A minibinder against elongation factor 1-beta

The starting design was a 65-residue minibinder that sat with its first and third helices and two loops against strands and loops of elongation factor 1-beta. All structures and binding effects described here were predicted by computation, and none was measured.

Target sequence, possibly one domain of the protein: MAVAAIITKIMPVSPDVDLSLIKQEAQKRMEHLGAKNISFEEKPIAFGLKAVMMKMAWPEEKDTNLVEDGLSSIPNVSSAQIEDYRRAFG

Starting binder sequence: GEEDEFDDDEFRLILRWLSRLFARRSSEPLTAETFERFGRENFPYDERQAKVNRKFMRRVRELLQ

Structure prediction before any mutation:
């Protein structure tokens, strides 16, 4: 089964948002869709606001709209956008 | 590198959020000076973050001119 390495930038609605809750929900939703090897980093932006950078192995046969739609609908998420998509062994 | 600037979506998100907070909490008229002071007073970050916040405010000043 072919996979892609995806990095997604998840923007919370404010600096006060608990990023751990966003990470927990993001992991659950993406695992349900078949993603594996999920990891997170926090990227500081400004005024205490941080993006959550989500890395995962995504099944290539599934539509990437499922990633952005599934993540952007999480409570307290303002946006979710794929920033990098790379096929593993073309 | 030195290319870690705000993209337009990041800038707009922060600007929208901070502007709404300013409107809710401040009775001062909106100017570059009052907005910048509001950010400094309500988000007293350490010196590592101050540089990034100043870059943001420089871009705000360009919009308000």
């Amino acid at each position: 089964m072919a996979v892609a390495a995806i990095i997604t930038k998840i923007m919370p609605v404010s600096p006060d948002v608990d990023l751990s809750l966003i990470k927990q929900e993001a992991q659950k939703r993406m695992e349900h869709l078949g993603a594996k090897n999920i990891s997170f980093e926090e990227k500081p932006i400004a005024f205490g606001l941080k993006a959550v950078m989500m890395k995962m192995a995504w099944p290539e046969e599934k539509d990437t709209n499922l990633v952005e739609d599934g993540l952007s609908s999480i409570p307290n998420v303002s946006s979710a956008q794929i920033e990098d998509y790379r096929r593993a062994f073309g | 590198g030195e290319e870690d600037e705000f993209d337009d979506d990041e800038f707009r998100l922060i600007l929208r959020w901070l502007s709404r907070l300013f409107a809710r909490r401040s009775s001062e008229p909106l100017t570059a000076e009052t907005f910048e002071r509001f950010g400094r007073e309500n988000f007293p970050y350490d010196e590592r973050q101050a540089k990034v916040n100043r870059k943001f405010m420089r871009r705000v000043r360009e919009l308000l001119q």

On the binder's first helix, Glu10 formed salt bridges with target Lys9 and Lys43, Leu13 touched target Met11 and Ser78, Ile14 met target Ile45 and Leu49, and Trp17 lay against target Ser14 and Pro15. In the preceding loop, binder Phe6 rested on target Ile45 and Ala46, while binder Asp7 paired with target Lys9 near the like-charged Glu83. Binder Leu18, Phe43, Asn53, Phe56 and Met57 gathered around target Phe47, a loop residue whose backbone also made a hydrogen bond with Asn53.

1. E10Q+L13K+W17F+M57S ranked far lower than the starting design. No reliable pose emerged, so only the old contacts offered clues. The mutations removed the charge facing two target lysines, put a positive charge beside target Met11, and shrank side chains at target Pro15 and Phe47. Any of these could have contributed.

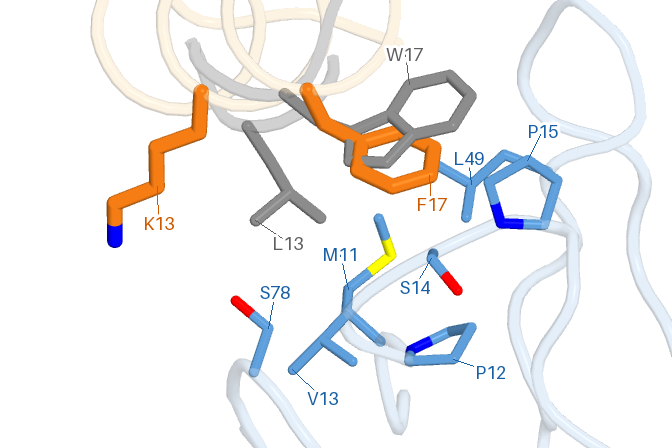
W17F and L13K are shown near target Met11, Ser14, Pro15 and Ser78, with old side chains gray, new ones orange and target residues blue. Throughout, dashed lines are the polar contacts of just the one model drawn; the description keeps to bonds found in a majority of the models.

2. E10N+W17Y+F43H+N53D was predicted to bind more weakly than the start, which remained the current lead. The variant could not be placed with confidence. Neutralizing binder Glu10 and bringing more polar groups around the hydrophobic ring of target Phe47 were both plausible costs.

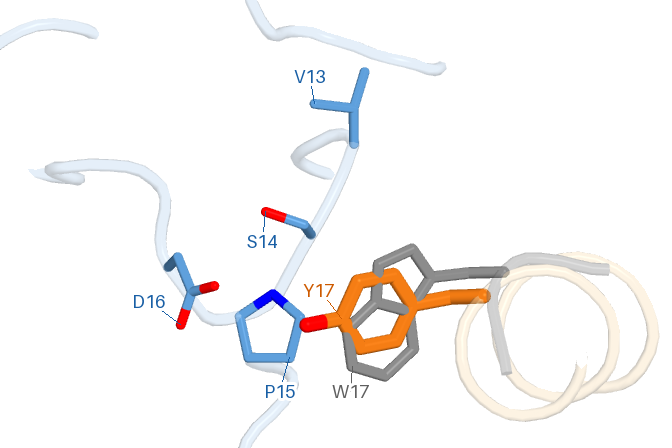
W17Y is shown beside target Val13, Ser14, Pro15 and Asp16.

3. L13A+I14L ranked far higher and became the current lead. Binder Ala13 kept target Met11 but gave up Ser78, while binder Leu14 reached target Ala46 as well as Ile45 and Leu49. Elsewhere, binder Asp9 gained a salt bridge to target Lys9, binder Trp17 reached target Phe47, and binder Arg20 hydrogen-bonded to the backbone of target Val13. Together, the two mutations may have let the helix settle more closely.

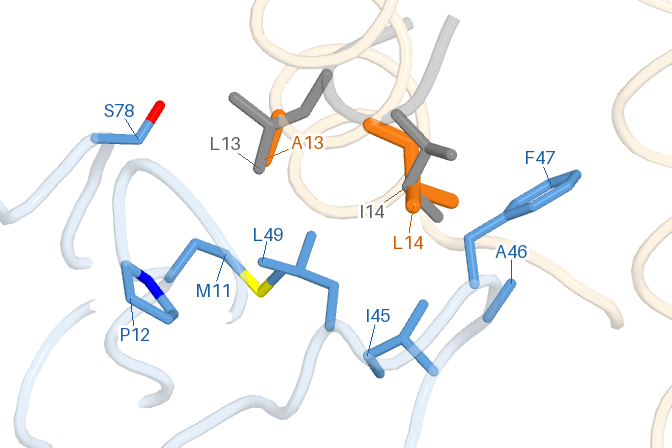
L13A and I14L appear among target Met11, Ile45, Ala46, Leu49 and Ser78.

4. D9E+A13V+R20H+F43W was predicted to impair binding relative to the current lead. Binder Glu9 traded the Lys9 salt bridge for hydrogen bonds to target Ser78 and Ser79, binder Val13 packed more broadly, and binder Trp43 stayed on target Phe47. However, binder His20 lost the backbone hydrogen bond, and binder Leu14 and Trp17 left target Ile45 and Phe47, respectively. The losses apparently outweighed the gains.

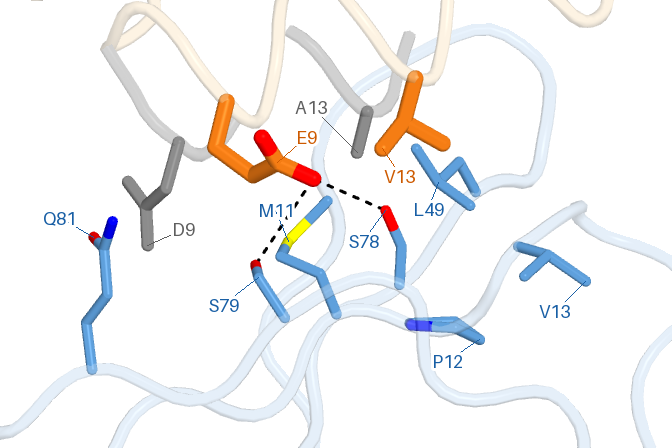
D9E and A13V are drawn with target Met11, Val13, Leu49, Ser78 and Ser79.

5. R12E+W17F+F43A+N53Q ranked lower than the current lead. Binder position 12 had no lasting contact before or after. Binder Phe17 kept target Ser14 and Pro15 but no longer reached Phe47, and binder Glu10 lost target Met11. Binder Ala43 and Gln53 still touched Phe47, though the smaller side chains at 17 and 43 probably covered its ring less well.

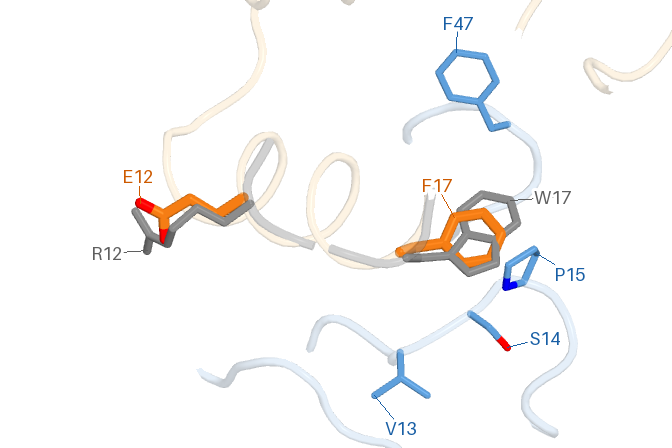
W17F and R12E are shown with target Val13, Ser14, Pro15 and Phe47.

6. F6Y+D7H was predicted to bind far more weakly, and its pose was uncertain. Histidine removed the negative charge that had paired with target Lys9, while tyrosine added a hydroxyl to a ring that had rested on nonpolar target Ile45 and Ala46. The two effects could not be separated.

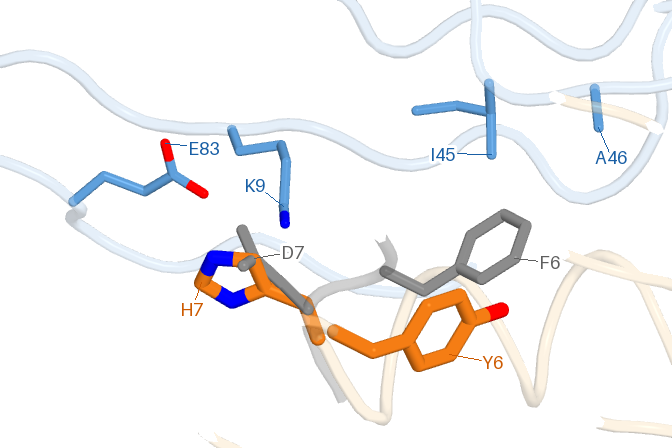
F6Y and D7H appear beside target Lys9, Ile45, Ala46 and Glu83.

7. N53R was predicted to improve binding greatly and was carried into the current lead. Binder Arg53 lay against target Phe47, as asparagine had, and binder Gln49 gained a hydrogen bond to the Phe47 backbone. This gain belonged to one mutation. Arginine has a long hydrocarbon stem and a flat charged tip, both suited to an aromatic neighbor, and may have seated the third helix better.

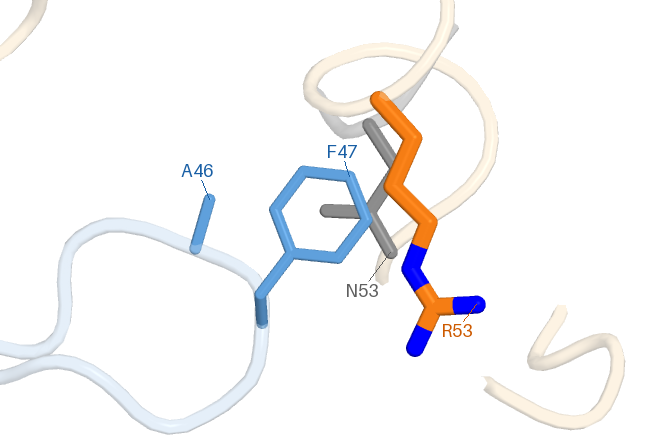
N53R is shown next to target Ala46 and Phe47.

8. F6L+A13V ranked about level with the current lead and was not kept. Binder Leu6 only grazed target Ile45, whereas binder Val13 added target Leu49 to its Met11 contact. Binder Asp9 gained a hydrogen bond to target Ser79, but binder Leu14 and Trp17 lost some packing. Gains and losses may have cancelled.

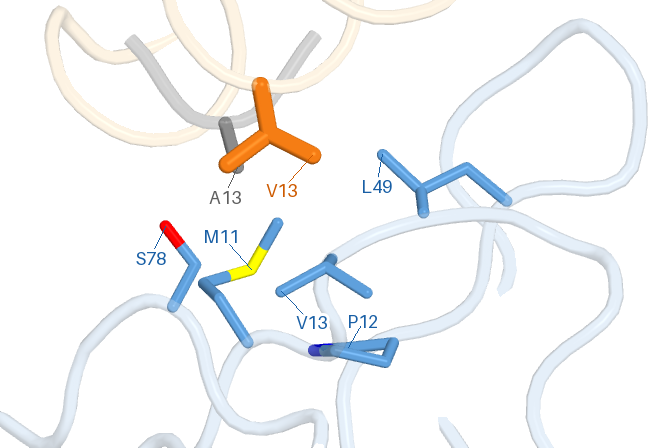
A13V is drawn among target Met11, Pro12, Val13, Leu49 and Ser78.

9. D7E left predicted binding essentially unchanged, and the current lead stood. Like aspartate, binder Glu7 paired with target Lys9 while lying near target Glu83. The longer side chain thus preserved both the attraction and the likely repulsion.

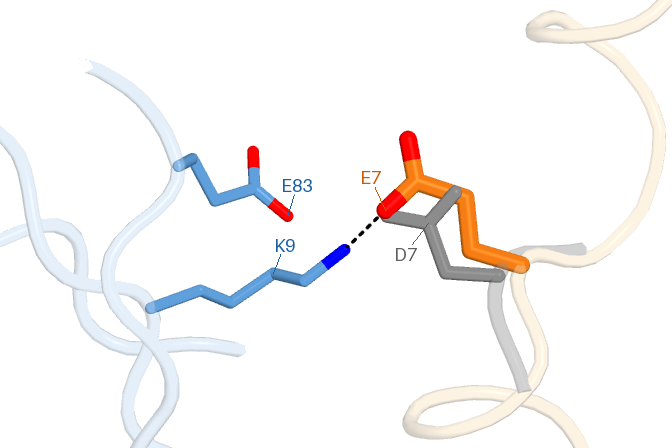
D7E is shown with target Lys9 and Glu83.

10. E10D+A13V+W17Y+F43L ranked far lower. The shorter binder Asp10 kept the salt bridge to target Lys9 but lost the one to Lys43, along with packing against target Lys9 and Met11. Binder Tyr17 fell short of target Phe47, although binder Leu43 still touched it. Broader packing by binder Val13 did not compensate, suggesting that reach at position 10, 17 or both mattered.

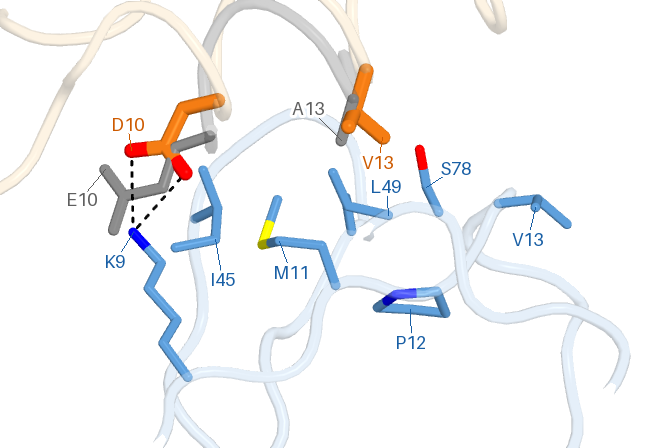
E10D and A13V appear near target Lys9, Met11, Ile45, Leu49 and Ser78.

11. E10I+F56L was predicted to impair binding severely, with no dependable pose. Isoleucine could offer hydrophobic surface but could not replace the salt bridges of binder Glu10. Leucine also removed one of the binder's aromatic rings from beside target Phe47, so two parts of the interface may have suffered.

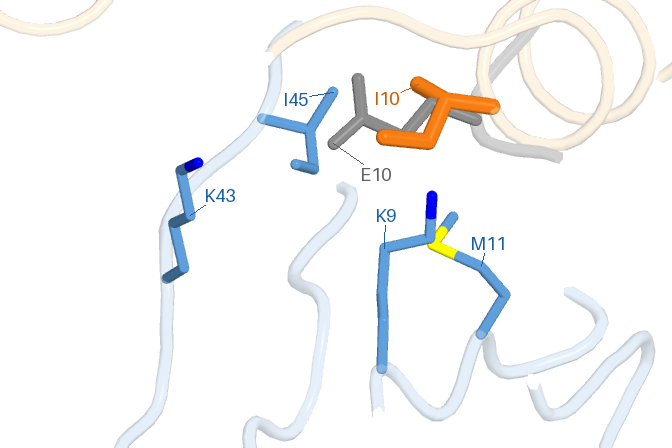
E10I is shown among target Lys9, Met11, Lys43 and Ile45.

12. With E10Q+F56M, the design ranked far lower and its placement was unresolved. Glutamine has nearly the shape of glutamate without the charge, which pointed to the value of pairing with target Lys9 and Lys43. That remained an inference, because the ring of binder Phe56 was lost too.

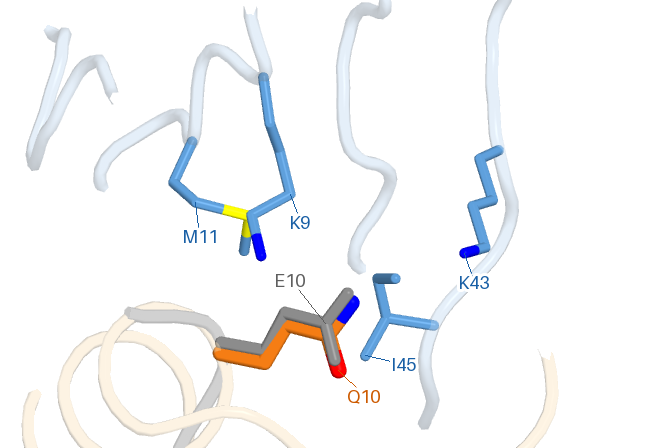
E10Q is drawn with target Lys9, Met11, Lys43 and Ile45.

13. E10Y+A13F+L18F+Q49L was predicted to bind much more weakly. No trustworthy pose was available to explain why. Three new aromatic rings may have crowded the contact face of the first helix, and the binder also gave up the charge of Glu10 and the Gln49 amide that had bonded to the backbone of target Phe47.

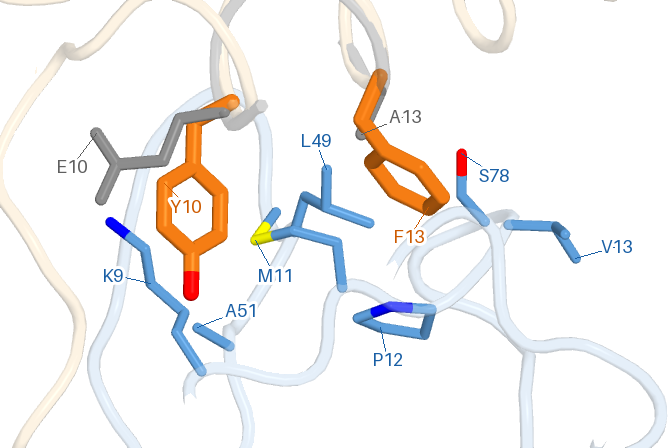
E10Y and A13F are laid onto the earlier design's pose, near target Lys9, Met11, Leu49 and Ser78.

14. E10D+F43E ranked far below the current lead, and its binding geometry could not be established. Aspartate kept the charge at binder position 10 but had failed to reach target Lys43 in variant 10. Glutamate at binder position 43 replaced a ring beside target Phe47 with a charge that would probably be costly to bury.

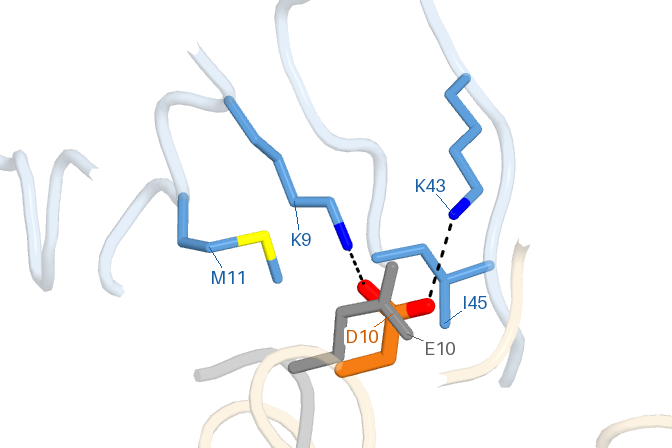
E10D appears beside target Lys9, Met11, Lys43 and Ile45.

15. For D9L+F56Y, the prediction was much weaker binding. Binder Asp9 had touched only target Gln81 in the current lead, and Leu9 added target Lys9, Met11 and Ser79. Binder Tyr56 stayed on target Phe47, but binder Gln49 lost its backbone hydrogen bond there, and binder Glu10 and Leu14 lost target Met11 and Ile45, respectively. Either the leucine or the added hydroxyl may have disturbed the fit.

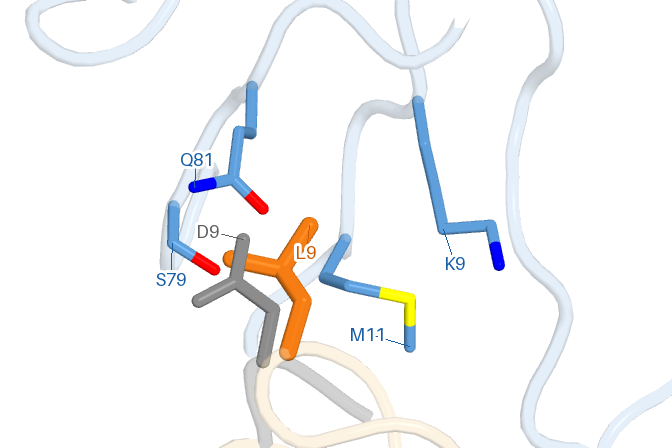
D9L is shown against target Lys9, Met11, Ser79 and Gln81.

16. G39L ranked about the same as the current lead and was not adopted. Glycine in the binder's second helix had made no stable contact, and leucine just brushed target Phe47. Binder Val52 also reached that residue, while binder Gln49 lost its hydrogen bond, an apparently even exchange.

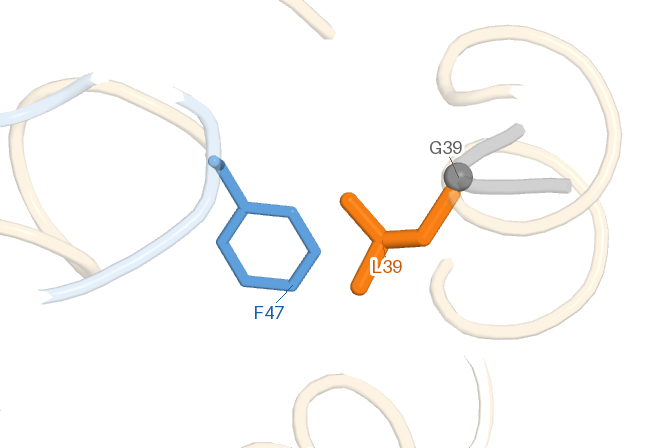
G39L is drawn beside target Phe47.

17. D7E+D9Q+A13V+G39L was predicted to bind more tightly and became the current lead. Binder Gln9 hydrogen-bonded to target Ser79 and the backbone of target Lys9, and lay against target Lys9, Met11 and Gln81. Binder Val13 added target Ser78, binder Leu39 rested on target Phe47, and binder Glu7 kept its salt bridge. D7E and G39L had each been neutral alone, making Gln9 a plausible contributor, but no variant isolated it.

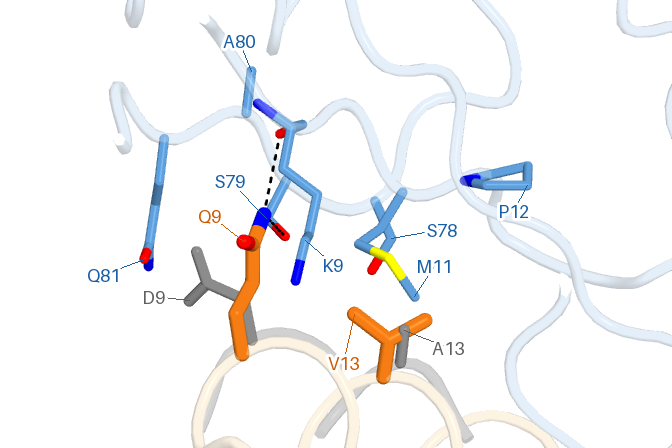
D9Q and A13V appear with target Lys9, Met11, Ser78, Ser79 and Gln81.

Variant 17 was the best design overall, ranking far higher than the start with a confidently predicted interface. Relative to the starting sequence, it carried D7E+D9Q+L13V+I14L+G39L+N53R.

Final binder sequence: GEEDEFEDQEFRVLLRWLSRLFARRSSEPLTAETFERFLRENFPYDERQAKVRRKFMRRVRELLQ

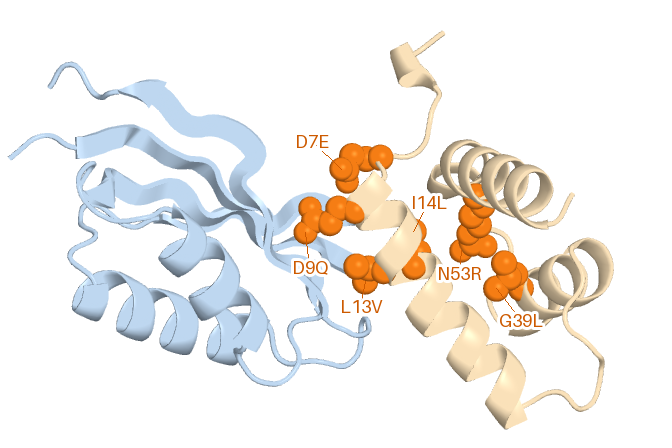
The whole final complex is shown with the target pale blue, the binder pale orange and side chains that differ from the start as orange spheres.

The predictions favored a binder that enclosed target Phe47 with large hydrophobic side chains, here Trp17, Leu18, Leu39, Phe43 and Phe56, while Gln49 bonded to its backbone. Arginine at binder position 53 was the clearest single preference. Along the target's strands, they favored glutamate at binder position 10, long enough to bridge target Lys9 and Lys43, and either acidic residue at position 7. Alanine or valine at binder position 13, together with leucine at 14, suited the patch around target Met11, Ile45 and Leu49. The best combination also had a hydrogen-bonding glutamine at binder position 9.

The predictions argued against shortening or neutralizing binder Glu10, removing the charge at position 7, replacing Trp17, Phe43 or Phe56, and putting acidic groups beside target Phe47. Those changes always came with other mutations, so their individual costs remained uncertain. Extra contacts were not enough on their own, as several variants gained some, lost established ones and ranked lower.